Biochemist: The target is a galectin from Euacanthomorphacea: MADRDPVAADDRKRWDVLQRGGGDQHRKSDGHHGPRSPEQNTQTELSVPFRGHIAGGMQLGKKIIVVGAVDPRPDRFYIGLTCGCGTSRAPPSDVALEIGVRFRDRQVLRRARVSGTWGEIERGVPFFPFIRDQPFKIEICCERSRFRVLVDGQQLFDFYHRVTSLKDIDTLWINGSVSIAKLG

The starting minibinder is: EEEEEEEIDEEEIKEFLLDLEYLIKKYKNGGISGKEFKRRVKRLLKAFGLDDYLEEFIEIIREIQ

Co-folded model of the target and the binder:
Amino acid sequence: MADRDPVAADDRKRWDVLQRGGGDQHRKSDGHHGPRSPEQNTQTELSVPFRGHIAGGMQLGKKIIVVGAVDPRPDRFYIGLTCGCGTSRAPPSDVALEIGVRFRDRQVLRRARVSGTWGEIERGVPFFPFIRDQPFKIEICCERSRFRVLVDGQQLFDFYHRVTSLKDIDTLWINGSVSIAKLG
Amino acid sequence: EEEEEEEIDEEEIKEFLLDLEYLIKKYKNGGISGKEFKRRVKRLLKAFGLDDYLEEFIEIIREIQ
Repeated sequence: MADRDPVAADDRKRWDVLQRGGGDQHRKSDGHHGPRSPEQNTQTELSVPFRGHIAGGMQLGKKIIVVGAVDPRPDRFYIGLTCGCGTSRAPPSDVALEIGVRFRDRQVLRRARVSGTWGEIERGVPFFPFIRDQPFKIEICCERSRFRVLVDGQQLFDFYHRVTSLKDIDTLWINGSVSIAKLG
Repeated sequence: EEEEEEEIDEEEIKEFLLDLEYLIKKYKNGGISGKEFKRRVKRLLKAFGLDDYLEEFIEIIREIQ
């Protein structure tokens, strides 16, 4: 299995949340969960790693809103919009947008995967808005020719569509050194 | 005991200053209130272990007000 694509092994770790379905077998045996009771035995709705369905897929004018906070000692985090969940060996053949935030060198990396092939990484941003242990709001706005991404109300970048069947973009993925307070 | 201070990581100081610069710009552009700015600067100082400099930054914040 590891002999097909060495780069794919690294991608598998980033996208593992899509395949494993989260930690439904993980039990929190230590600490108190606070006032909210986690009686929902499958409820990991806002925990990271996160996987969620985009009802009806993406469409012109749709906005994905992620309200979260950067971990106290962050390394990197990812937000992805994908067509389905892929397989146990590989991410989905079509990834409409993968946003990678890397704190070591303050990079915001963007790429897409089309029919199994990753395109070129785009980088370069007018500002780096992610601060350890502080909140943020990301808006991903689906426009006719591009995604327009804002952080705290300021545009961070555009990303022209490579996956053009917008309604097939039906999965939101979030992983890494981040927590989620609210999705919209 | 002023010389016994641990050497400060130059990379970490650079990260702190870049984050502070962003918060200052955000405040000056009206993106956050002065109350929120002060709160975020205090959190930033704590996150980088710079709590000992809080009084100096409070004075700077007062001058911005």

Structural biologist: Every structure and outcome here is computed from predictions of the binding interface, not measured.

Biochemist: The first mutant changes the binder by Glu12→Leu + Leu18→Ala + Lys26→Asp + Arg40→Leu. In order, the old residues graze target Arg132, rest against Arg106, pair with Asp152, and meet Gln134 and Pro135. Gain, loss, or wash?

Structural biologist: A large predicted loss, with no reliable placement on the target. Asp26 may repel target Asp152, but any of these changes could contribute.

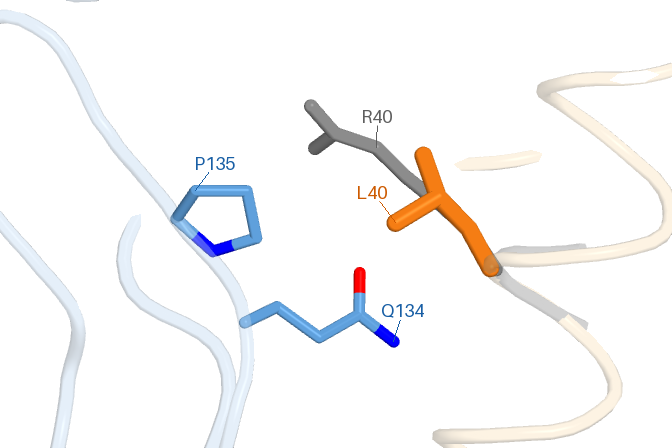
Arg40→Leu, overlaid on the earlier pose near target Gln134 and Pro135, with the old side chain gray, the new orange and target residues blue. Dashes in these pictures mark polar contacts in a single prediction; the text follows the consensus of the predictions, so the two can differ.

Biochemist: Binder Glu15 forms a salt bridge with target Arg132, and Leu18 leans on target Arg106. Does Glu15→Ala + Leu18→Tyr make the binder stickier?

Structural biologist: No, it is predicted to be far less sticky, and its pose is uncertain. Losing a charge pair while adding bulk nearby could be responsible.

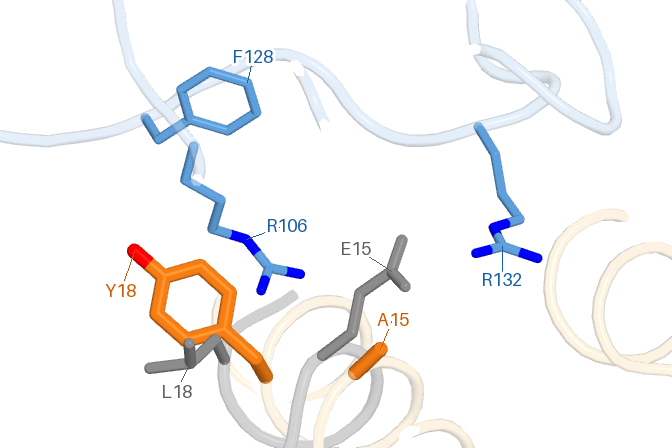
Leu18→Tyr + Glu15→Ala beside target Arg106 and Arg132.

Biochemist: Does binding improve with Glu15→Asp + Asp19→Gln + Lys26→Tyr + Phe48→Tyr? The first three originals pair with target Arg132, Arg106 and Asp152, respectively, and Phe48 lies against that Arg132.

Structural biologist: No, predicted binding declines sharply. Without a dependable pose, the cause stays unclear.

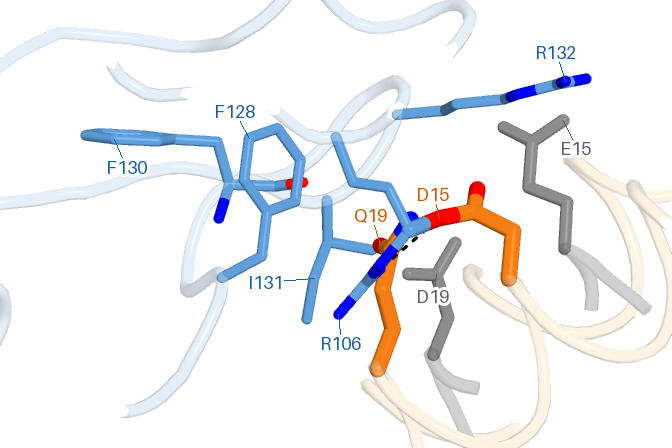
Asp19→Gln + Glu15→Asp near target Arg106, Ile131 and Arg132.

Biochemist: Glu12→Gln + Glu15→Pro + Leu23→Lys + Leu44→Arg: keep or toss? Both glutamates reach target Arg132, Leu23 sits against target Ile131, and Leu44 brushes target Ile131 and Gln134.

Structural biologist: Toss; modelled binding is much worse, with no settled pose. Proline may disrupt the first helix, and lysine is a poor partner for isoleucine.

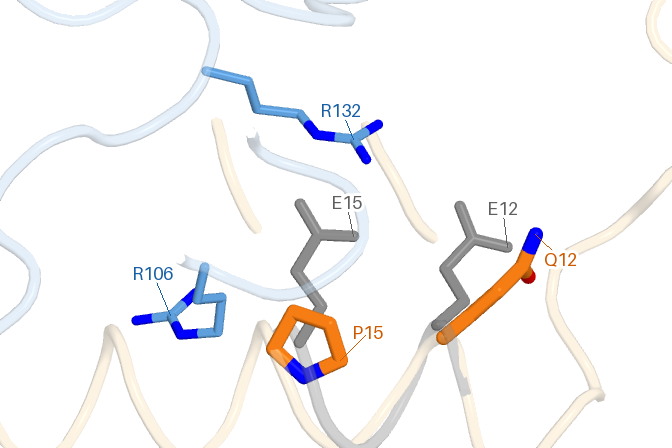
Glu15→Pro + Glu12→Gln, overlaid on the earlier pose near target Arg106 and Arg132.

Biochemist: What about Glu12→Arg + Leu44→Arg, replacing only those glancing contacts? Gain, loss, or wash?

Structural biologist: A predicted wash, so the starting design stays. Arg12 makes no lasting contact. Arg44 lies against target Ile131 and Arg132, but the like charges, and binder Ala47 and Phe48 losing contact with Arg132, may cancel any benefit.

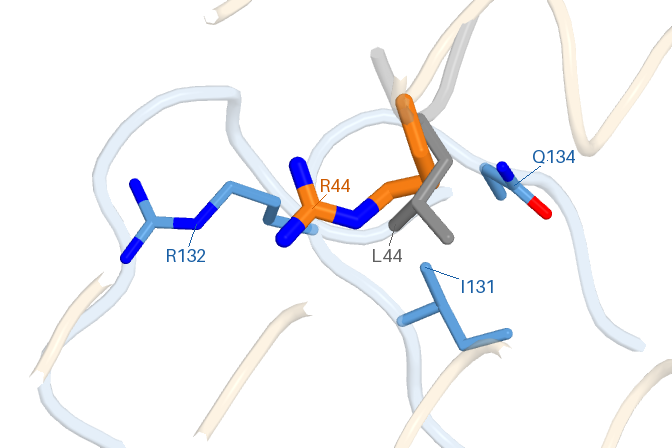
Leu44→Arg beside target Ile131, Arg132 and Gln134.

Biochemist: Binder Arg43 hydrogen-bonds to the backbone of target Asp133, next to the lightly engaged Leu44. Is Arg43→Ile + Leu44→Tyr stickier?

Structural biologist: No, far less sticky by prediction, with no convincing docking. Isoleucine's side chain cannot donate that bond, though the tyrosine may also matter.

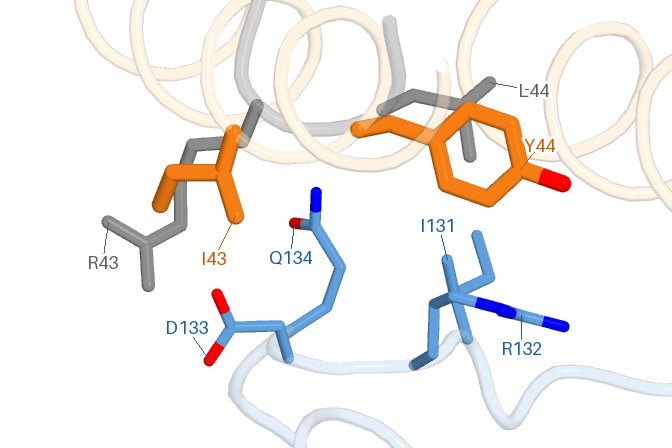
Arg43→Ile + Leu44→Tyr near target Asp133 and Gln134.

Biochemist: Does Glu12→Leu + Leu18→Val + Tyr22→Ala + Leu23→Phe improve binding? Tyr22 rests on target Phe127 and Pro129; the others meet target Arg132, Arg106 and Ile131.

Structural biologist: No, computed binding falls steeply and the pose is unresolved. Stripping away the tyrosine ring plausibly contributes by uncovering a nonpolar patch.

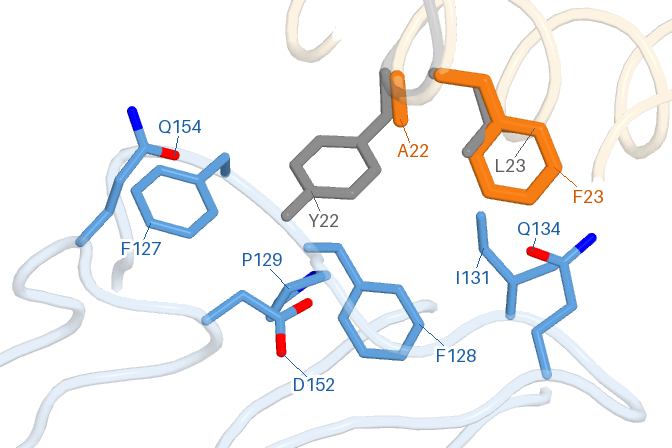
Tyr22→Ala + Leu23→Phe, overlaid on the earlier pose near target Phe127, Pro129 and Ile131.

Biochemist: Glu15→Val + Asp19→Tyr + Arg40→Ser + Phe48→Leu replaces both acids paired with target Arg132 and Arg106, plus packing against Gln134, Pro135 and Arg132. Keep or toss?

Structural biologist: Toss; expected binding worsens greatly, and no trustworthy complex emerges. Removing both salt bridges together may be too costly.

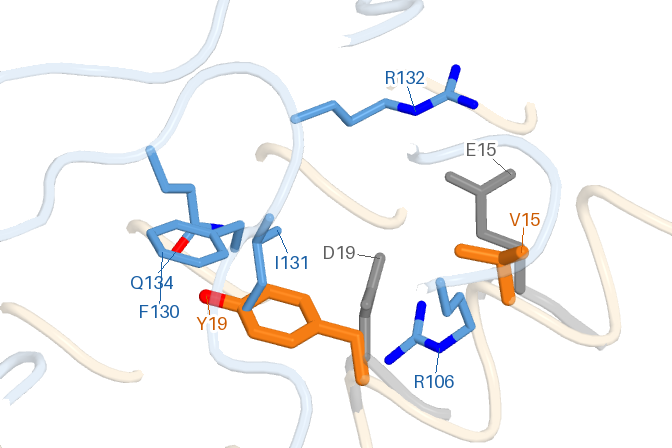
Asp19→Tyr + Glu15→Val, overlaid on the earlier pose near target Arg106 and Arg132.

Biochemist: Lys25→Met + Gly31→Asn alters a first-helix residue and a loop residue, neither in steady contact with the target. Gain, loss, or wash?

Structural biologist: A predicted gain, making this the best design so far. Met25 brushes target Phe127 and Gln154, while Asn31 grazes target Asp152 and Gln154. They may extend the interface's edge, though such light contacts explain little.

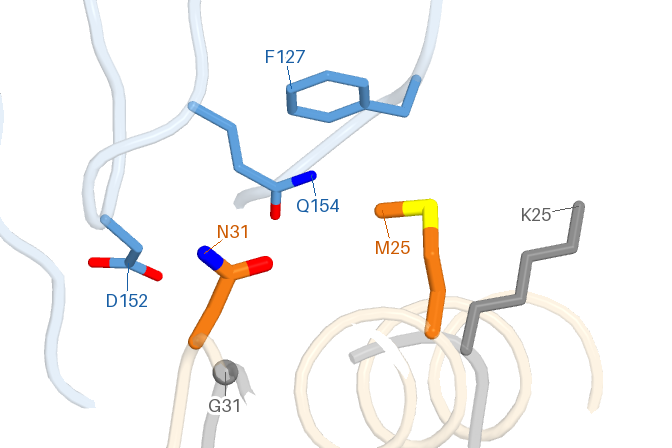
Gly31→Asn + Lys25→Met near target Phe127, Asp152 and Gln154.

Biochemist: On that design, is Glu15→Met + Leu18→Glu + Tyr22→Glu + Phe48→Tyr stickier? Tyr22 now covers target Phe127, Pro129 and Ile131 and hydrogen-bonds to Asp152; the others meet target Arg132 or Arg106.

Structural biologist: No, it is modelled as less sticky. Glu18 gains a salt bridge to target Arg106, but Met15 loses the one to target Arg132, and Glu22 gives up target Phe127 and Asp152. Those losses probably outweigh the gain.

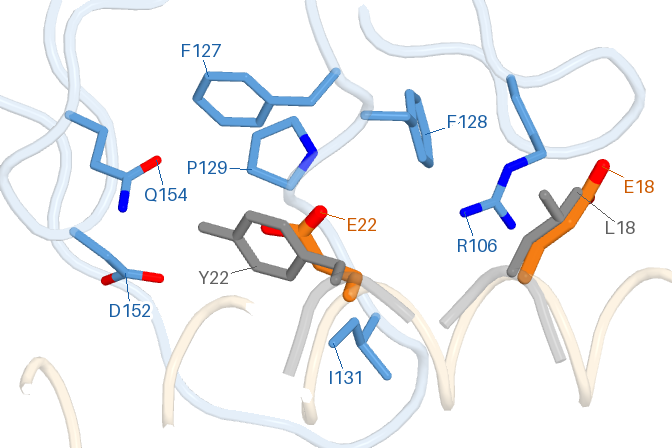
Tyr22→Glu + Leu18→Glu near target Arg106, Phe127 and Pro129.

Biochemist: Does Tyr22→Met + Met25→Leu + Arg40→His + Arg43→Met improve on the best design so far? The first two originals touch target Phe127, and the arginines bond along target Asp133 to Pro135.

Structural biologist: No, predicted binding drops greatly, leaving no credible pose. Both helices may lose their footholds at once.

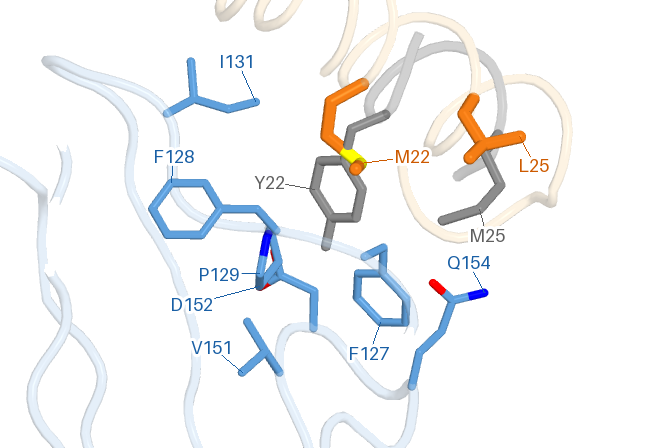
Tyr22→Met + Met25→Leu near target Phe127, Pro129 and Gln154.

Biochemist: Glu15→Met + Leu23→Arg replaces partners of target Arg132 and Ile131. Keep or toss?

Structural biologist: Toss; computed binding is far worse and placement uncertain. Removing an acid and adding a positive charge probably suits this arginine-flanked, nonpolar patch poorly.

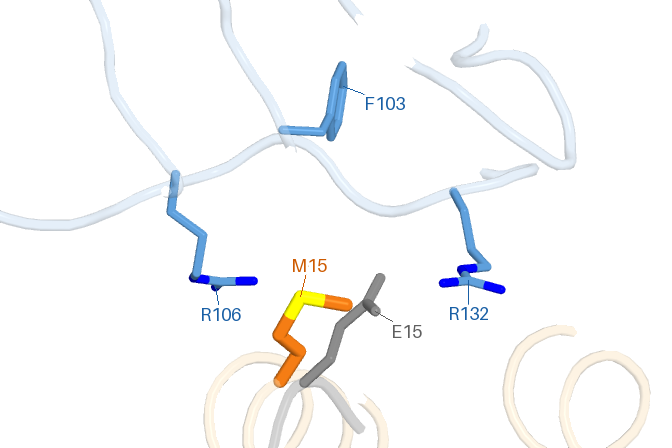
Glu15→Met, overlaid on the earlier pose near target Arg106 and Arg132.

Biochemist: Glu12→Trp + Asp19→Tyr + Lys26→Ser + Arg40→Gln alters contacts with target Arg132, Arg106, Asp152 and Gln134, respectively. Gain, loss, or wash?

Structural biologist: A large predicted loss, without a reliable pose. Bulky rings may fit badly where the acids sit, but no change is isolated.

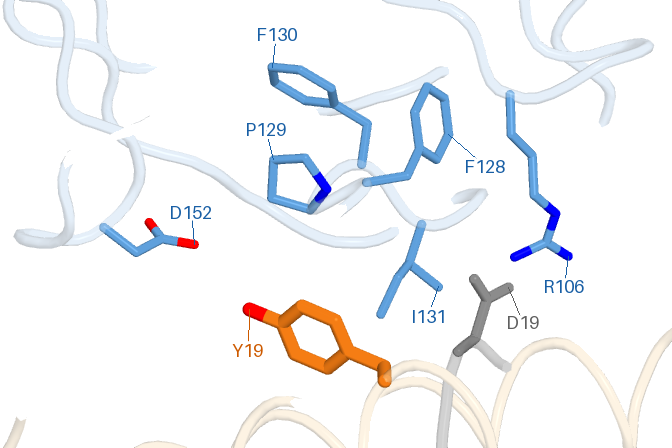
Asp19→Tyr near target Arg106 and Ile131.

Biochemist: Tyr22→Ile + Phe48→Gln removes the rings lying on target Phe127 and Pro129 and on Arg132. Stickier?

Structural biologist: No, much less sticky in the prediction, with no clear binding mode. Isoleucine lacks tyrosine's flat face and hydroxyl, which likely contributes.

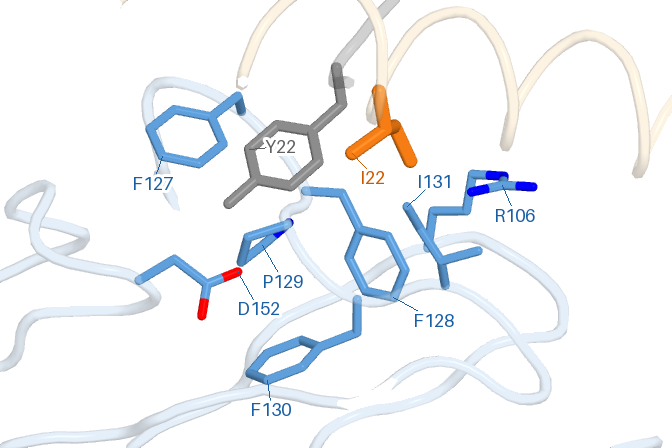
Tyr22→Ile near target Phe127, Pro129 and Asp152.

Biochemist: Does binding improve with Asp19→Asn + Lys26→Val + Ala47→Thr + Phe48→Tyr? The first two originals form salt bridges with target Arg106 and Asp152; the others press against target Arg132.

Structural biologist: Yes, predicted binding improves greatly, and this becomes the best design so far. Asn19 hydrogen-bonds to target Arg106 and still touches Ile131, Thr47 rests on target Arg132, and Val26 and Tyr48 make only glancing contact. Binder Tyr22, Asn29 and Asn31 gain contacts with target Asp152, Gln154 and Gly153, respectively, though some packing is lost elsewhere. Perhaps the smaller valine lets that edge settle closer, but the credit belongs to the set.

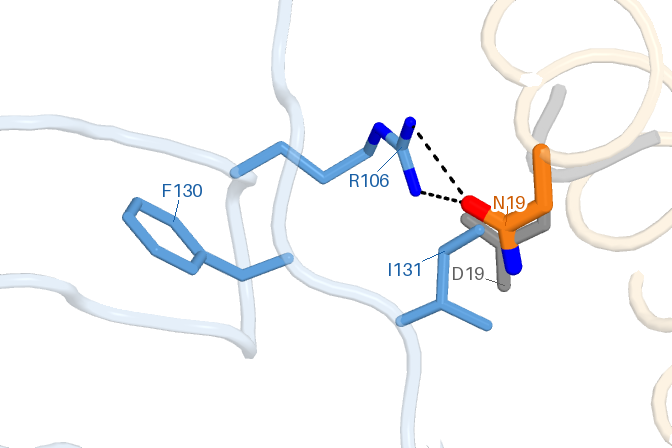
Asp19→Asn beside target Arg106 and Ile131.

Biochemist: From there, Ile8→Leu + Tyr27→Phe changes first-helix residues with no lasting target contact. Keep or toss?

Structural biologist: Either; predicted binding is about the same, and the mutant is not carried forward. Neither replacement engages the target, although binder Asn31 gains a hydrogen bond to the backbone of target Asp152.

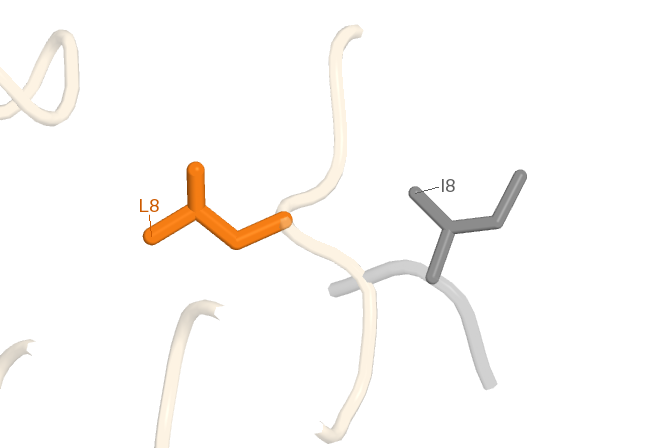
Ile8→Leu, with the old binder overlaid on the new pose and no target residue close enough to draw.

Biochemist: Binder Glu12 now forms a salt bridge with target Arg132, while the binder's loop residue Asp52 has no steady partner. Glu12→Asp + Asp52→Met: gain, loss, or wash?

Structural biologist: A computed wash, so neither is retained. Neither new residue holds a target contact, suggesting this bridge is dispensable.

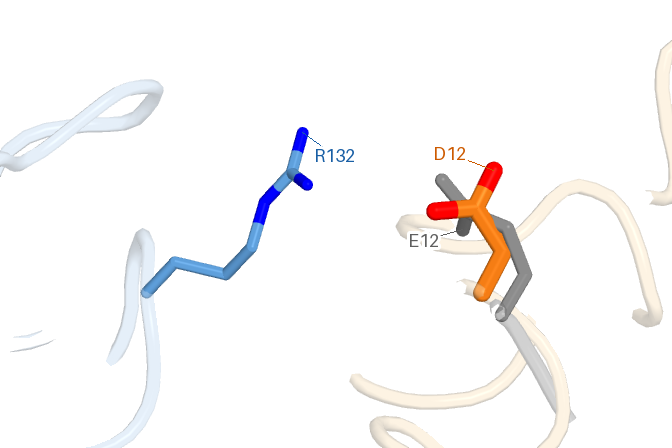
Glu12→Asp near target Arg132.

Biochemist: Is Glu12→Ala + Tyr22→Phe + Met25→Arg + Thr47→Ala stickier? Glu12 and Thr47 meet target Arg132, Tyr22 and Met25 lie on target Phe127, and Tyr22 also bonds to target Asp152.

Structural biologist: No, it is predicted to be less sticky. Phe22 keeps target Phe127 and Pro129 but loses Asp152. Arg25 lies along target Phe127 and Gln154, and Ala47's backbone bonds to target Arg132. The missing hydroxyl is a plausible cause, though binder Arg40 also loses a hydrogen bond to target Gln134.

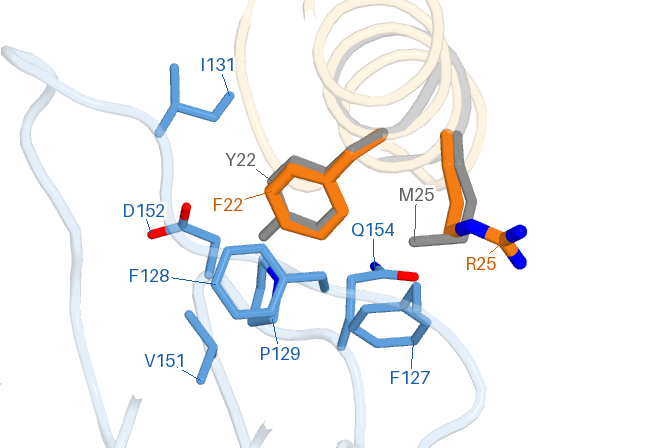
Tyr22→Phe + Met25→Arg near target Phe127, Asp152 and Gln154.

Biochemist: Which design is best overall?

Structural biologist: The one carrying Asp19→Asn + Lys25→Met + Lys26→Val + Gly31→Asn + Ala47→Thr + Phe48→Tyr. It has a confidently modelled interface and far better predicted binding than the start: EEEEEEEIDEEEIKEFLLNLEYLIMVYKNGNISGKEFKRRVKRLLKTYGLDDYLEEFIEIIREIQ

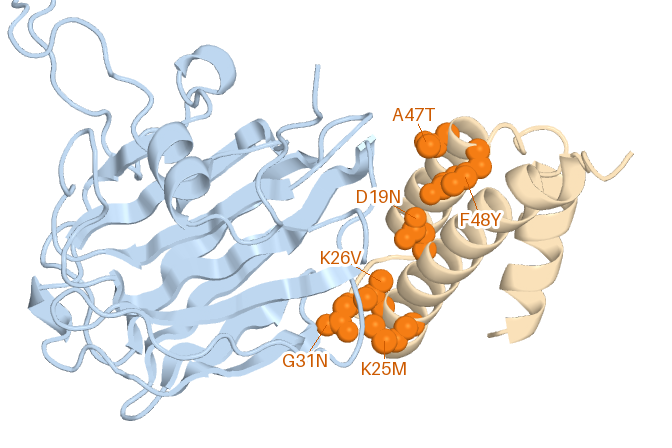
The final complex, with the target pale blue, the binder pale orange and side chains that differ from the start as orange spheres.

Biochemist: What does this target want from a binder?

Structural biologist: On the binder's first helix, the predictions favor Tyr22, its ring on target Phe127 and Pro129 and its hydroxyl at Asp152. Around it, nonpolar Leu18, Leu23 and Met25 cover target Arg106, Ile131 and Phe127, acidic Glu15 pairs with target Arg132, and neutral Asn19 suffices for target Arg106. At the edge, they favor compact Val26, with polar Asn29 and Asn31 bonding to target Gln154 and Gly153. On the second helix, Arg40 and Arg43 supply hydrogen bonds along target Asp133 to Pro135, and Arg40 also pairs with target Asp152.

The predictions disfavor replacing binder Glu15, Tyr22, Arg40 or Arg43, or putting positive charge at position 23. Because the changes always come in groups, each single-position preference remains an inference.